Mutating a minibinder against a DUF433 protein

The starting design is a helical minibinder of 63 residues, set against a DUF433 domain-containing protein from unclassified Chloroflexota.

Target sequence: MATELKTEHPHIVRVPGVLGGEPIIAGTRVGVAFIARLVQAGEEPSEIVAAYPNLAPAAVYDAISYYLDHRDEIDALIADSTLEALAERYGFSVREDGKIVFGGSSGS

Starting binder: MTLKEFVEMLKKNGVELPFLDFGEDYLKEGIDEEFILDVFYMIVQAYLVEEVKKGKRYKLNLQ

Backbone model:
Amino acid sequence: MATELKTEHPHIVRVPGVLGGEPIIAGTRVGVAFIARLVQAGEEPSEIVAAYPNLAPAAVYDAISYYLDHRDEIDALIADSTLEALAERYGFSVREDGKIVFGGSSGS
Amino acid sequence: MTLKEFVEMLKKNGVELPFLDFGEDYLKEGIDEEFILDVFYMIVQAYLVEEVKKGKRYKLNLQ
């Protein structure tokens, strides 16, 4: 049973075992780093809200606000969020046919 | 949301990820299904960012 760890942002929490404990929108597996990356890619907040209608608009804006308050933390998470970085960190590989394989000998 | 439900939602909305076909080798290694789902969410989120950079957008119920 994972305990929700509150932050100073009312919609942003951490849950051990959800996205490795990264800041997330409460009740979801949606990371603040994901929202931040969308903004960096040129998405306006209104476009994000329209794309993910199950996310409360206030939560989306709160994730952006959290990012602005915690740039060093979120920038570090963004740097580690590539498929390559995730593969190394979580011990999976992508086969030539596109299938994701966990476990076994790491390719390190 | 279960991994199967998440994958089906992605397909219903036109997301064509080459890695949507998970093998069952994780059972052989004793890897928890909740961990796999968590990793899959991270992968999908990374993929969606790359699609936005290409001008492709999806309308999805991410939960």
């Amino acid at each position: 049973m994972a305990t929700e760890l509150k932050t100073e942002h009312p919609h942003i929490v951490r849950v051990p075992g959800v996205l490795g404990g990264e800041p997330i929108i409460a009740g979801t597996r949606v990371g603040v780093a994901f929202i931040a990356r969308l903004v960096q890619a040129g998405e306006e907040p209104s476009e994000i809200v329209a794309a993910y209608p199950n996310l409360a608009p206030a939560a989306v804006y709160d994730a952006i606000s959290y990012y602005l308050d915690h740039r060093d933390e979120i920038d570090a998470l963004i740097a580690d969020s590539t498929l390559e970085a995730l593969a190394e960190r979580y011990g999976f590989s992508v086969r030539e046919d596109g299938k994701i394989v966990f476990g076994g000998s790491s390719g390190s | 949301m279960t991994l199967k439900e998440f994958v089906e939602m992605l397909k219903k909305n036109g997301v064509e990820l080459p890695f949507l076909d998970f093998g069952e080798d994780y059972l052989k290694e004793g890897i928890d299904e909740e961990f796999i789902l968590d990793v899959f969410y991270m992968i999908v989120q990374a993929y969606l960012v790359e699609e936005v950079k290409k001008g492709k957008r999806y309308k999805l119920n991410l939960q």

The binder's second helix rests on a target strand at Ile100 and Phe102. Its third helix runs from a hydrophobic patch around target Tyr90 past Arg29, Phe34 and Arg37, and its tail lies along target Ala51 to Asn54.

Every structure and outcome here is computed, and none has been confirmed by experiment. Each mutant is compared with the reference, the best design so far. All mutations are in the binder and come in pairs, so neither can be credited alone.

The first mutant changes phenylalanine 22 to tyrosine and alanine 46 to aspartate. Phe22 packs on target Ile100 and Phe102, while Ala46 grazes target Arg37 and Ser81. The pair is predicted to improve binding and becomes the reference. Tyr22 shifts to target Lys99, and Asp46 forms a salt bridge with Arg37, plausibly making use of a charge that alanine cannot pair with.

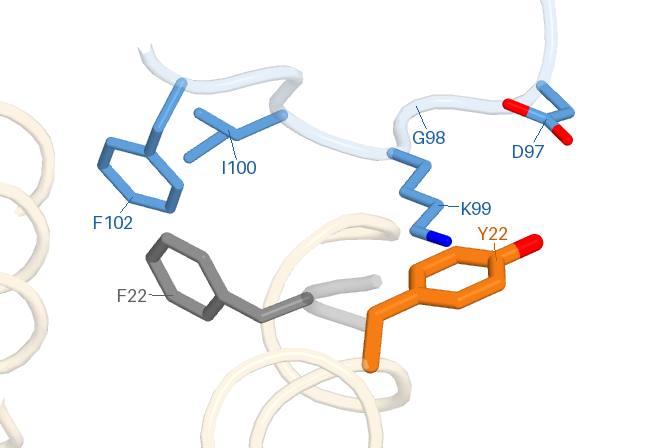
Phenylalanine 22 to tyrosine near target Lys99, Ile100 and Phe102, with the old side chain gray, the new one orange and target residues blue. Throughout, dashed lines are the polar contacts of just the one model drawn; the description keeps to bonds found in a majority of the models.

Next come glutamine 45 to methionine and lysine 59 to isoleucine. Gln45 hydrogen bonds to the target backbone at Arg29 and Gly31 and touches Phe34; Lys59 leans on target Pro53. Affinity is expected to be enhanced, and both mutations are kept. Met45 gives up the hydrogen bonds but stays on Phe34, and Ile59 touches target Ala51 as well as Pro53. These nonpolar surfaces probably suit hydrophobic side chains.

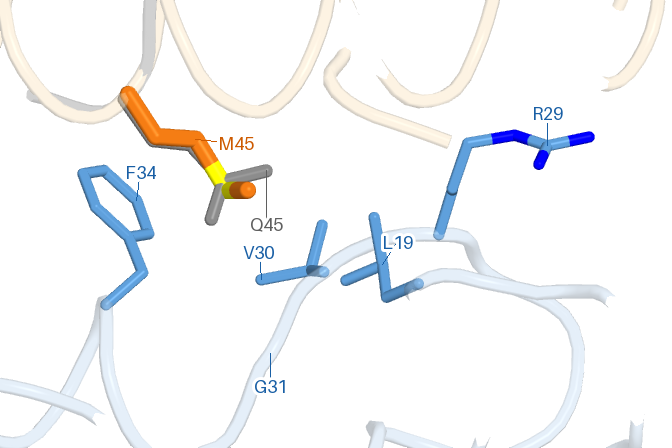
Glutamine 45 to methionine beside target Leu19, Arg29, Gly31 and Phe34.

Glutamate 50 to glutamine is combined with leucine 62 to methionine. Glu50 has a salt bridge to target Arg37, and Leu62 contacts target Val30, Phe34 and Tyr52. This mutant is predicted to improve binding and takes over as the reference. Gln50 only brushes Arg37, Met62 keeps Tyr52, and binder Gln63 gains a hydrogen bond to the backbone of target Gly27. Asp46 may make Glu50 redundant, and flexible methionine may let the tail settle.

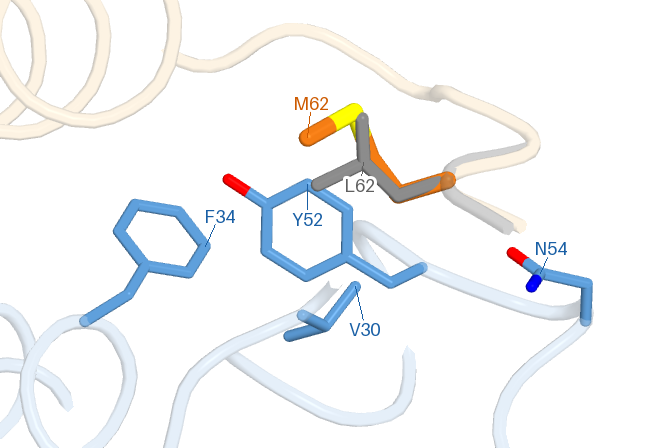
Leucine 62 to methionine among target Val30, Phe34, Tyr52 and Asn54.

Another mutant takes phenylalanine 19 to arginine and methionine 62 to alanine. Phe19 covers target Ile100, while Met62 packs on target Tyr52 and bonds through its backbone to Asn54. Binding is predicted to be severely impaired, so the reference stays. Arg19 hardly reaches the target, and Ala62 touches only Asn54. Losing hydrophobic packing at both ends of the interface is the likely cost.

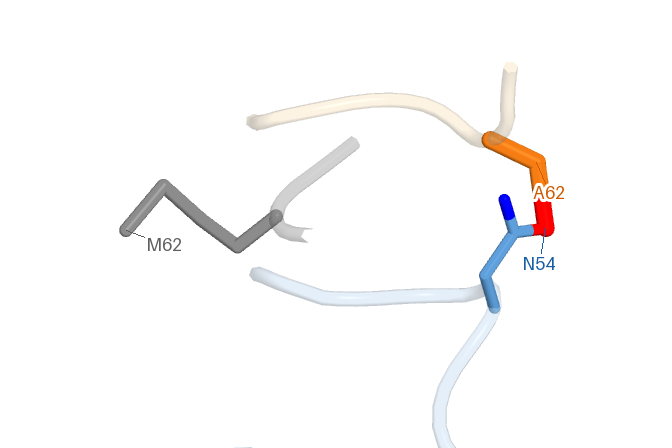
Methionine 62 to alanine near target Asn54, with the old binder overlaid on the new pose.

Methionine 45 to glutamate comes with glutamine 63 to lysine. In the reference, Met45 lies against target Leu19 and Phe34, and Gln63 bonds to target Gly27 and Arg29. A large reduction in affinity is expected. Glu45 loses Leu19, and Lys63 keeps only the backbone bond to Arg29. A charge beside Phe34 probably sheds water with little in return.

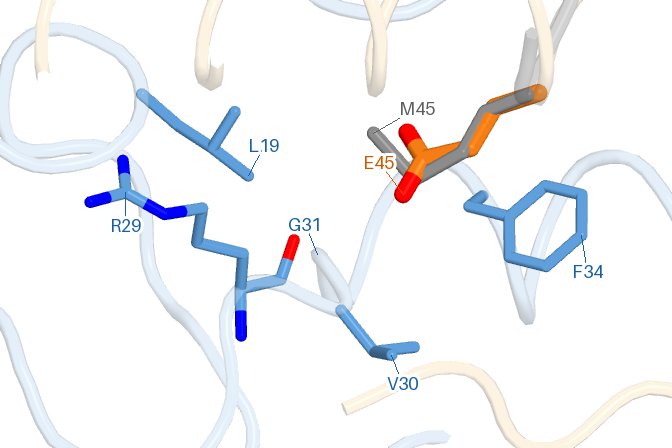
Methionine 45 to glutamate beside target Leu19, Arg29 and Phe34.

Now consider tyrosine 41 to valine and leucine 60 to lysine. Tyr41 lies on target Arg29; Leu60 packs on target Tyr52 and shares a backbone hydrogen bond with Ala51. Together they are predicted to impair binding greatly. Val41 still touches Arg29 and adds target Leu19, but Lys60 makes no lasting contact and binder Arg57 lets go of target Glu43. This suggests a loosened tail.

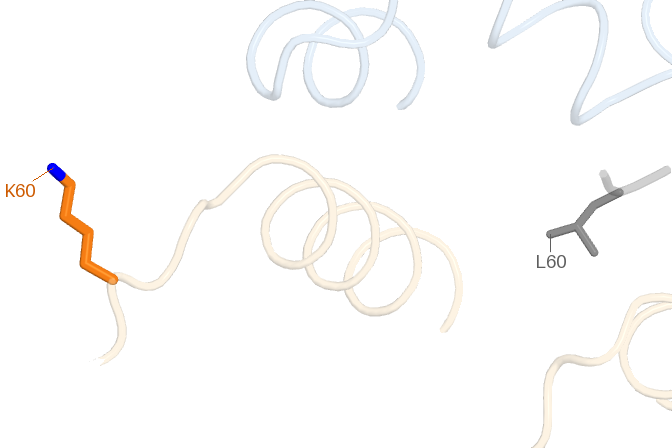
Leucine 60 to lysine, with the old binder overlaid on the new pose and no target residue near enough to draw.

The next pair is tyrosine 22 to serine and arginine 57 to leucine. Tyr22 touches target Lys99, and Arg57 makes salt bridges with target Glu43 and Glu47. Predicted binding is essentially unchanged, and the reference is retained. Ser22 scarcely meets Lys99, while Leu57 rests on Glu47 and target Ala51. The lost contacts may be worth little, or the new packing may offset them.

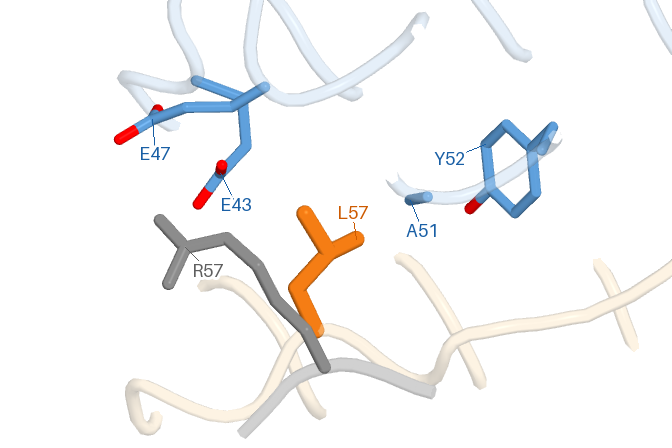
Arginine 57 to leucine near target Glu43, Glu47 and Ala51.

Glutamate 34 to tryptophan accompanies asparagine 61 to serine. Glu34 pairs with the charge of target Arg29, and Asn61 hydrogen bonds to target Asn54. These mutations are expected to reduce affinity. Trp34 packs on Arg29 without a salt bridge, Ser61 falls short of bonding to Asn54, and the bond from Gln63 to target Gly27 disappears. Added bulk apparently fails to replace the polar pairings.

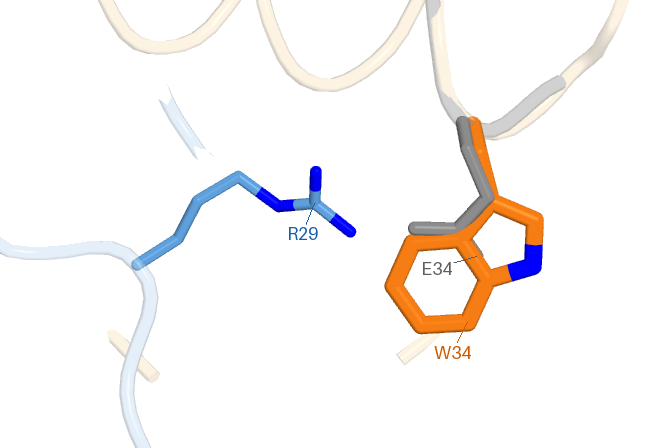
Glutamate 34 to tryptophan beside target Arg29.

Tyrosine 41 to aspartate is tried with isoleucine 43 to valine. Tyr41 sits against target Arg29, and Ile43 among target Leu83, Phe92 and Ile100. The prediction is sharply impaired binding. Asp41 gains a salt bridge to Arg29, but binder Leu37 loses that arginine and the shorter Val43 misses Ile100. With binder Glu34 and Asp38 already on Arg29, another acid may simply crowd the site with charge.

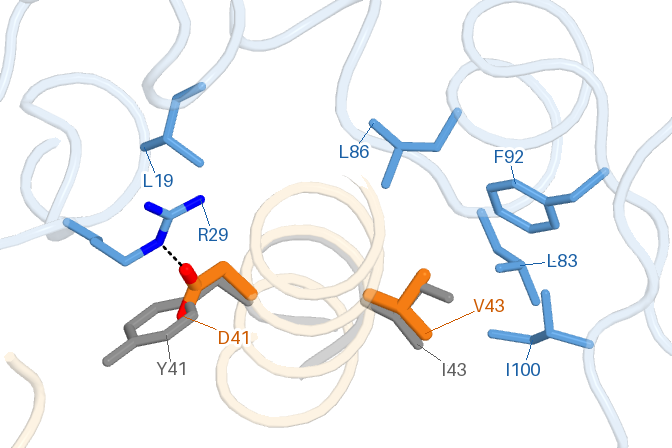
Tyrosine 41 to aspartate and isoleucine 43 to valine, with target Arg29, Leu83, Phe92 and Ile100.

A further mutant carries valine 39 to tyrosine and glutamine 63 to histidine. Val39 nestles against target Tyr90, Phe92 and Phe102, while Gln63 bonds to target Gly27 and Arg29. Expected affinity is reduced. Tyr39 loses Phe92, binder Phe35 loses Tyr90, and His63 trades Gly27 for contact with target Asn54. Tyrosine may be too large for this aromatic patch.

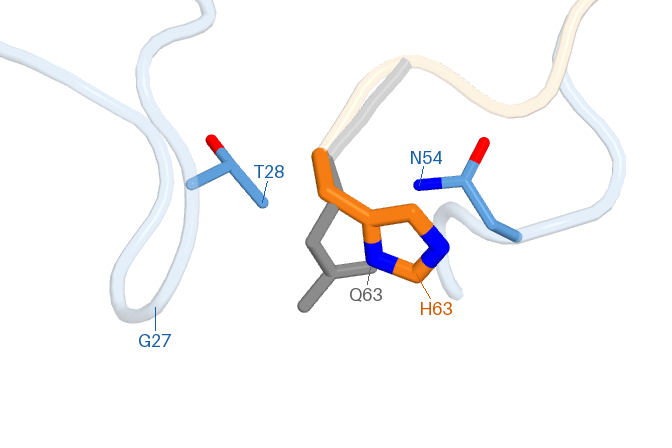
Glutamine 63 to histidine near target Gly27, Thr28 and Asn54.

Arginine 57 to histidine joins leucine 60 to phenylalanine. Arg57 engages target Glu43 and Glu47, and Leu60 meets target Ala51 and Tyr52. This combination is predicted to impair binding. His57 has only a hydrogen bond to Glu43; Phe60 keeps leucine's partners, but binder Ile59 slides from target Pro53 to Ala51. The mutant with Leu57 also lost the salt bridges and held level, so the bulkier ring at 60 is a suspect.

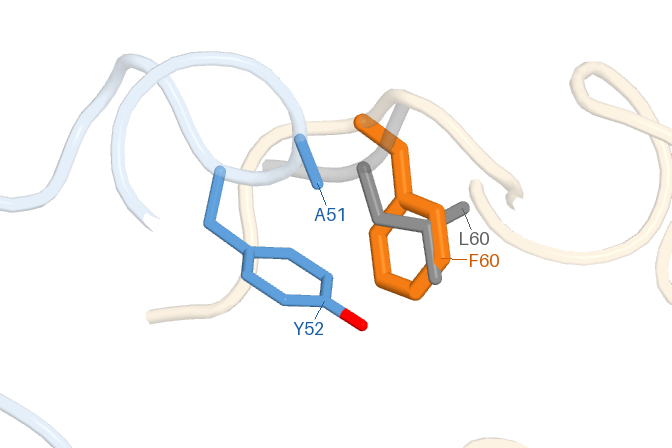
Leucine 60 to phenylalanine against target Ala51 and Tyr52.

Then come aspartate 46 to serine and methionine 62 to isoleucine. Asp46 has its salt bridge to target Arg37, and Met62 rests on target Tyr52. The mutant is expected to have reduced affinity. Ser46 hydrogen bonds to Arg37 and the backbone of target Ser81, and Ile62 adds target Val30, yet Gln63 releases Gly27. Neutral bonds may be a poor substitute for the charge pair, or branching may shift the tail.

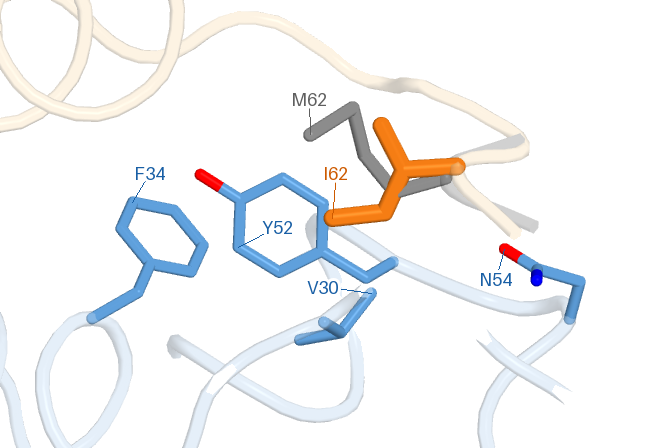
Methionine 62 to isoleucine among target Val30, Phe34, Tyr52 and Asn54.

Tyrosine 22 to phenylalanine is paired with tyrosine 41 to methionine. These tyrosines touch target Lys99 and Arg29, respectively. Predicted binding is impaired. Both replacements keep their partners, and only the bond from Gln63 to target Gly27 is lost, so the contacts explain little. Since the mutant with Ser22 held level, the ring at 41 may matter more.

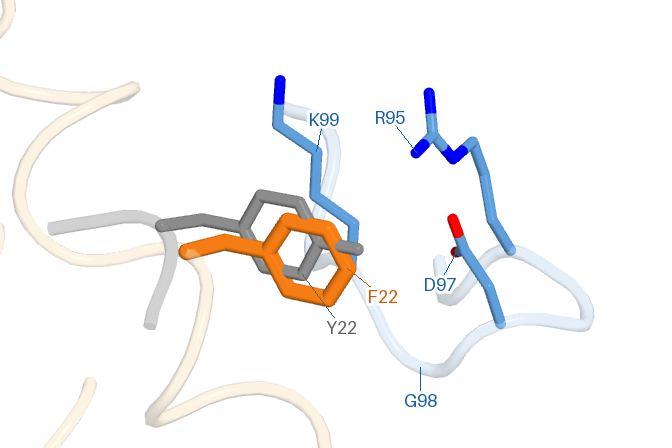
Tyrosine 22 to phenylalanine near target Asp97, Gly98 and Lys99.

Leucine 60 to phenylalanine returns, this time with methionine 62 to alanine. Both original side chains pack on target Tyr52. Affinity is expected to fall steeply. Phe60 holds its contacts, but Ala62 has no stable partner. The drop exceeds that of Phe60 with His57, which hints that the tail needs a substantial side chain at 62.

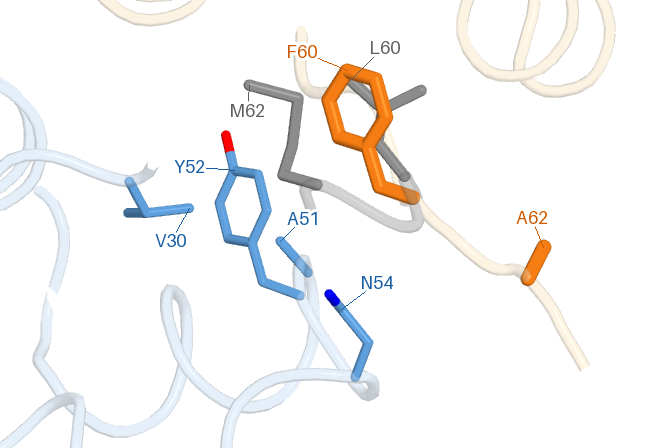
Leucine 60 to phenylalanine and methionine 62 to alanine, with target Val30, Ala51, Tyr52 and Asn54.

Isoleucine 59 to valine goes with methionine 62 to leucine. Ile59 lies on target Pro53, and Met62 on target Tyr52. The prediction is that they impair binding. Val59 stays on Pro53 and Leu62 adds target Phe34, but Gln63 again loses Gly27. That bond has so far appeared only with methionine at 62 or in the earlier Arg19 and Ala62 mutant, so leucine may seat the tail less well.

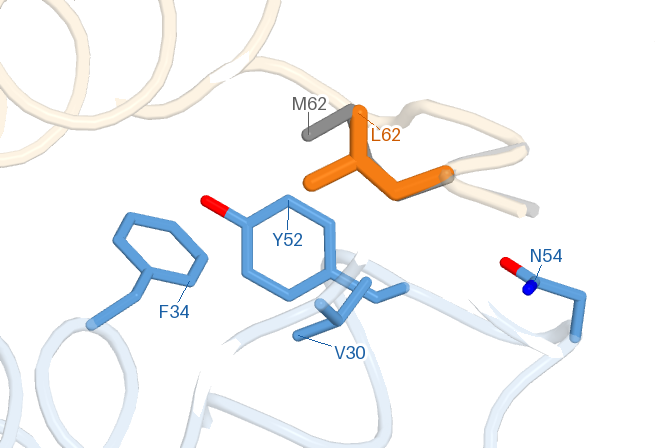
Methionine 62 to leucine among target Val30, Phe34, Tyr52 and Asn54.

Aspartate 38 to asparagine is combined with methionine 62 to serine. Asp38 packs on target Val18 and Leu19, bonds to the Leu19 backbone and forms a salt bridge with Arg29; Met62 contacts target Tyr52 and Asn54. This is expected to reduce affinity substantially. Asn38 hydrogen bonds to target Gly17 and Arg29 but loses the packing and charge pairing, and Ser62 merely skims Asn54. Both anchors probably weaken.

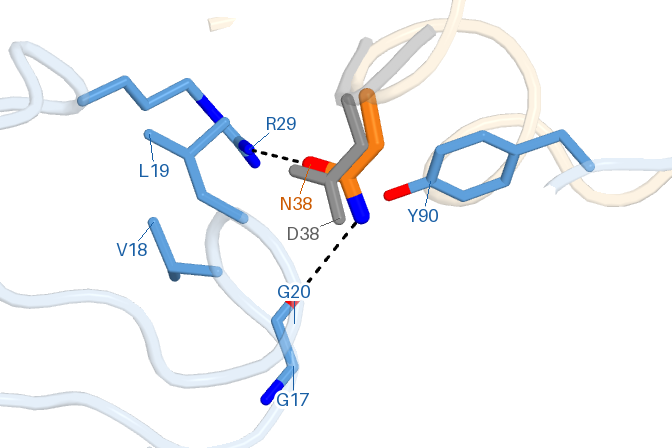
Aspartate 38 to asparagine beside target Gly17, Val18, Leu19 and Arg29.

The best design overall is the third mutant, carrying Tyr22, Met45, Asp46, Gln50, Ile59 and Met62. It is predicted to bind far better than the start, with a confidently modelled interface.

Final binder: MTLKEFVEMLKKNGVELPFLDYGEDYLKEGIDEEFILDVFYMIVMDYLVQEVKKGKRYILNMQ

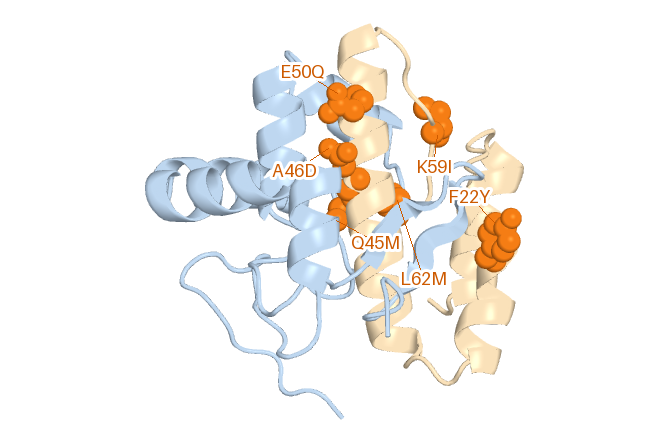
The final complex, with the target pale blue, the binder pale orange and the side chains that differ from the start as orange spheres.

For this target, the predictions favor hydrophobic cover along the strand and neighboring patch: binder Phe19 and Ile43 on target Ile100, compact Val39 against Phe92, and Met45 by Leu19 and Phe34. They favor acids at binder 34 and 38 for target Arg29, with tyrosine at 41 alongside, and aspartate at 46 for target Arg37. In the tail, they favor binder Leu60 and Met62 on target Tyr52, isoleucine at 59 on Pro53, and the hydrogen-bonding amides of Asn61 and Gln63. Binder positions 22 and 57 look more forgiving.

Within the limits of paired mutations, the predictions argue against charges at binder 19, 41, 45 and 60, large rings at 34, 39 and 60, and above all a small side chain at 62.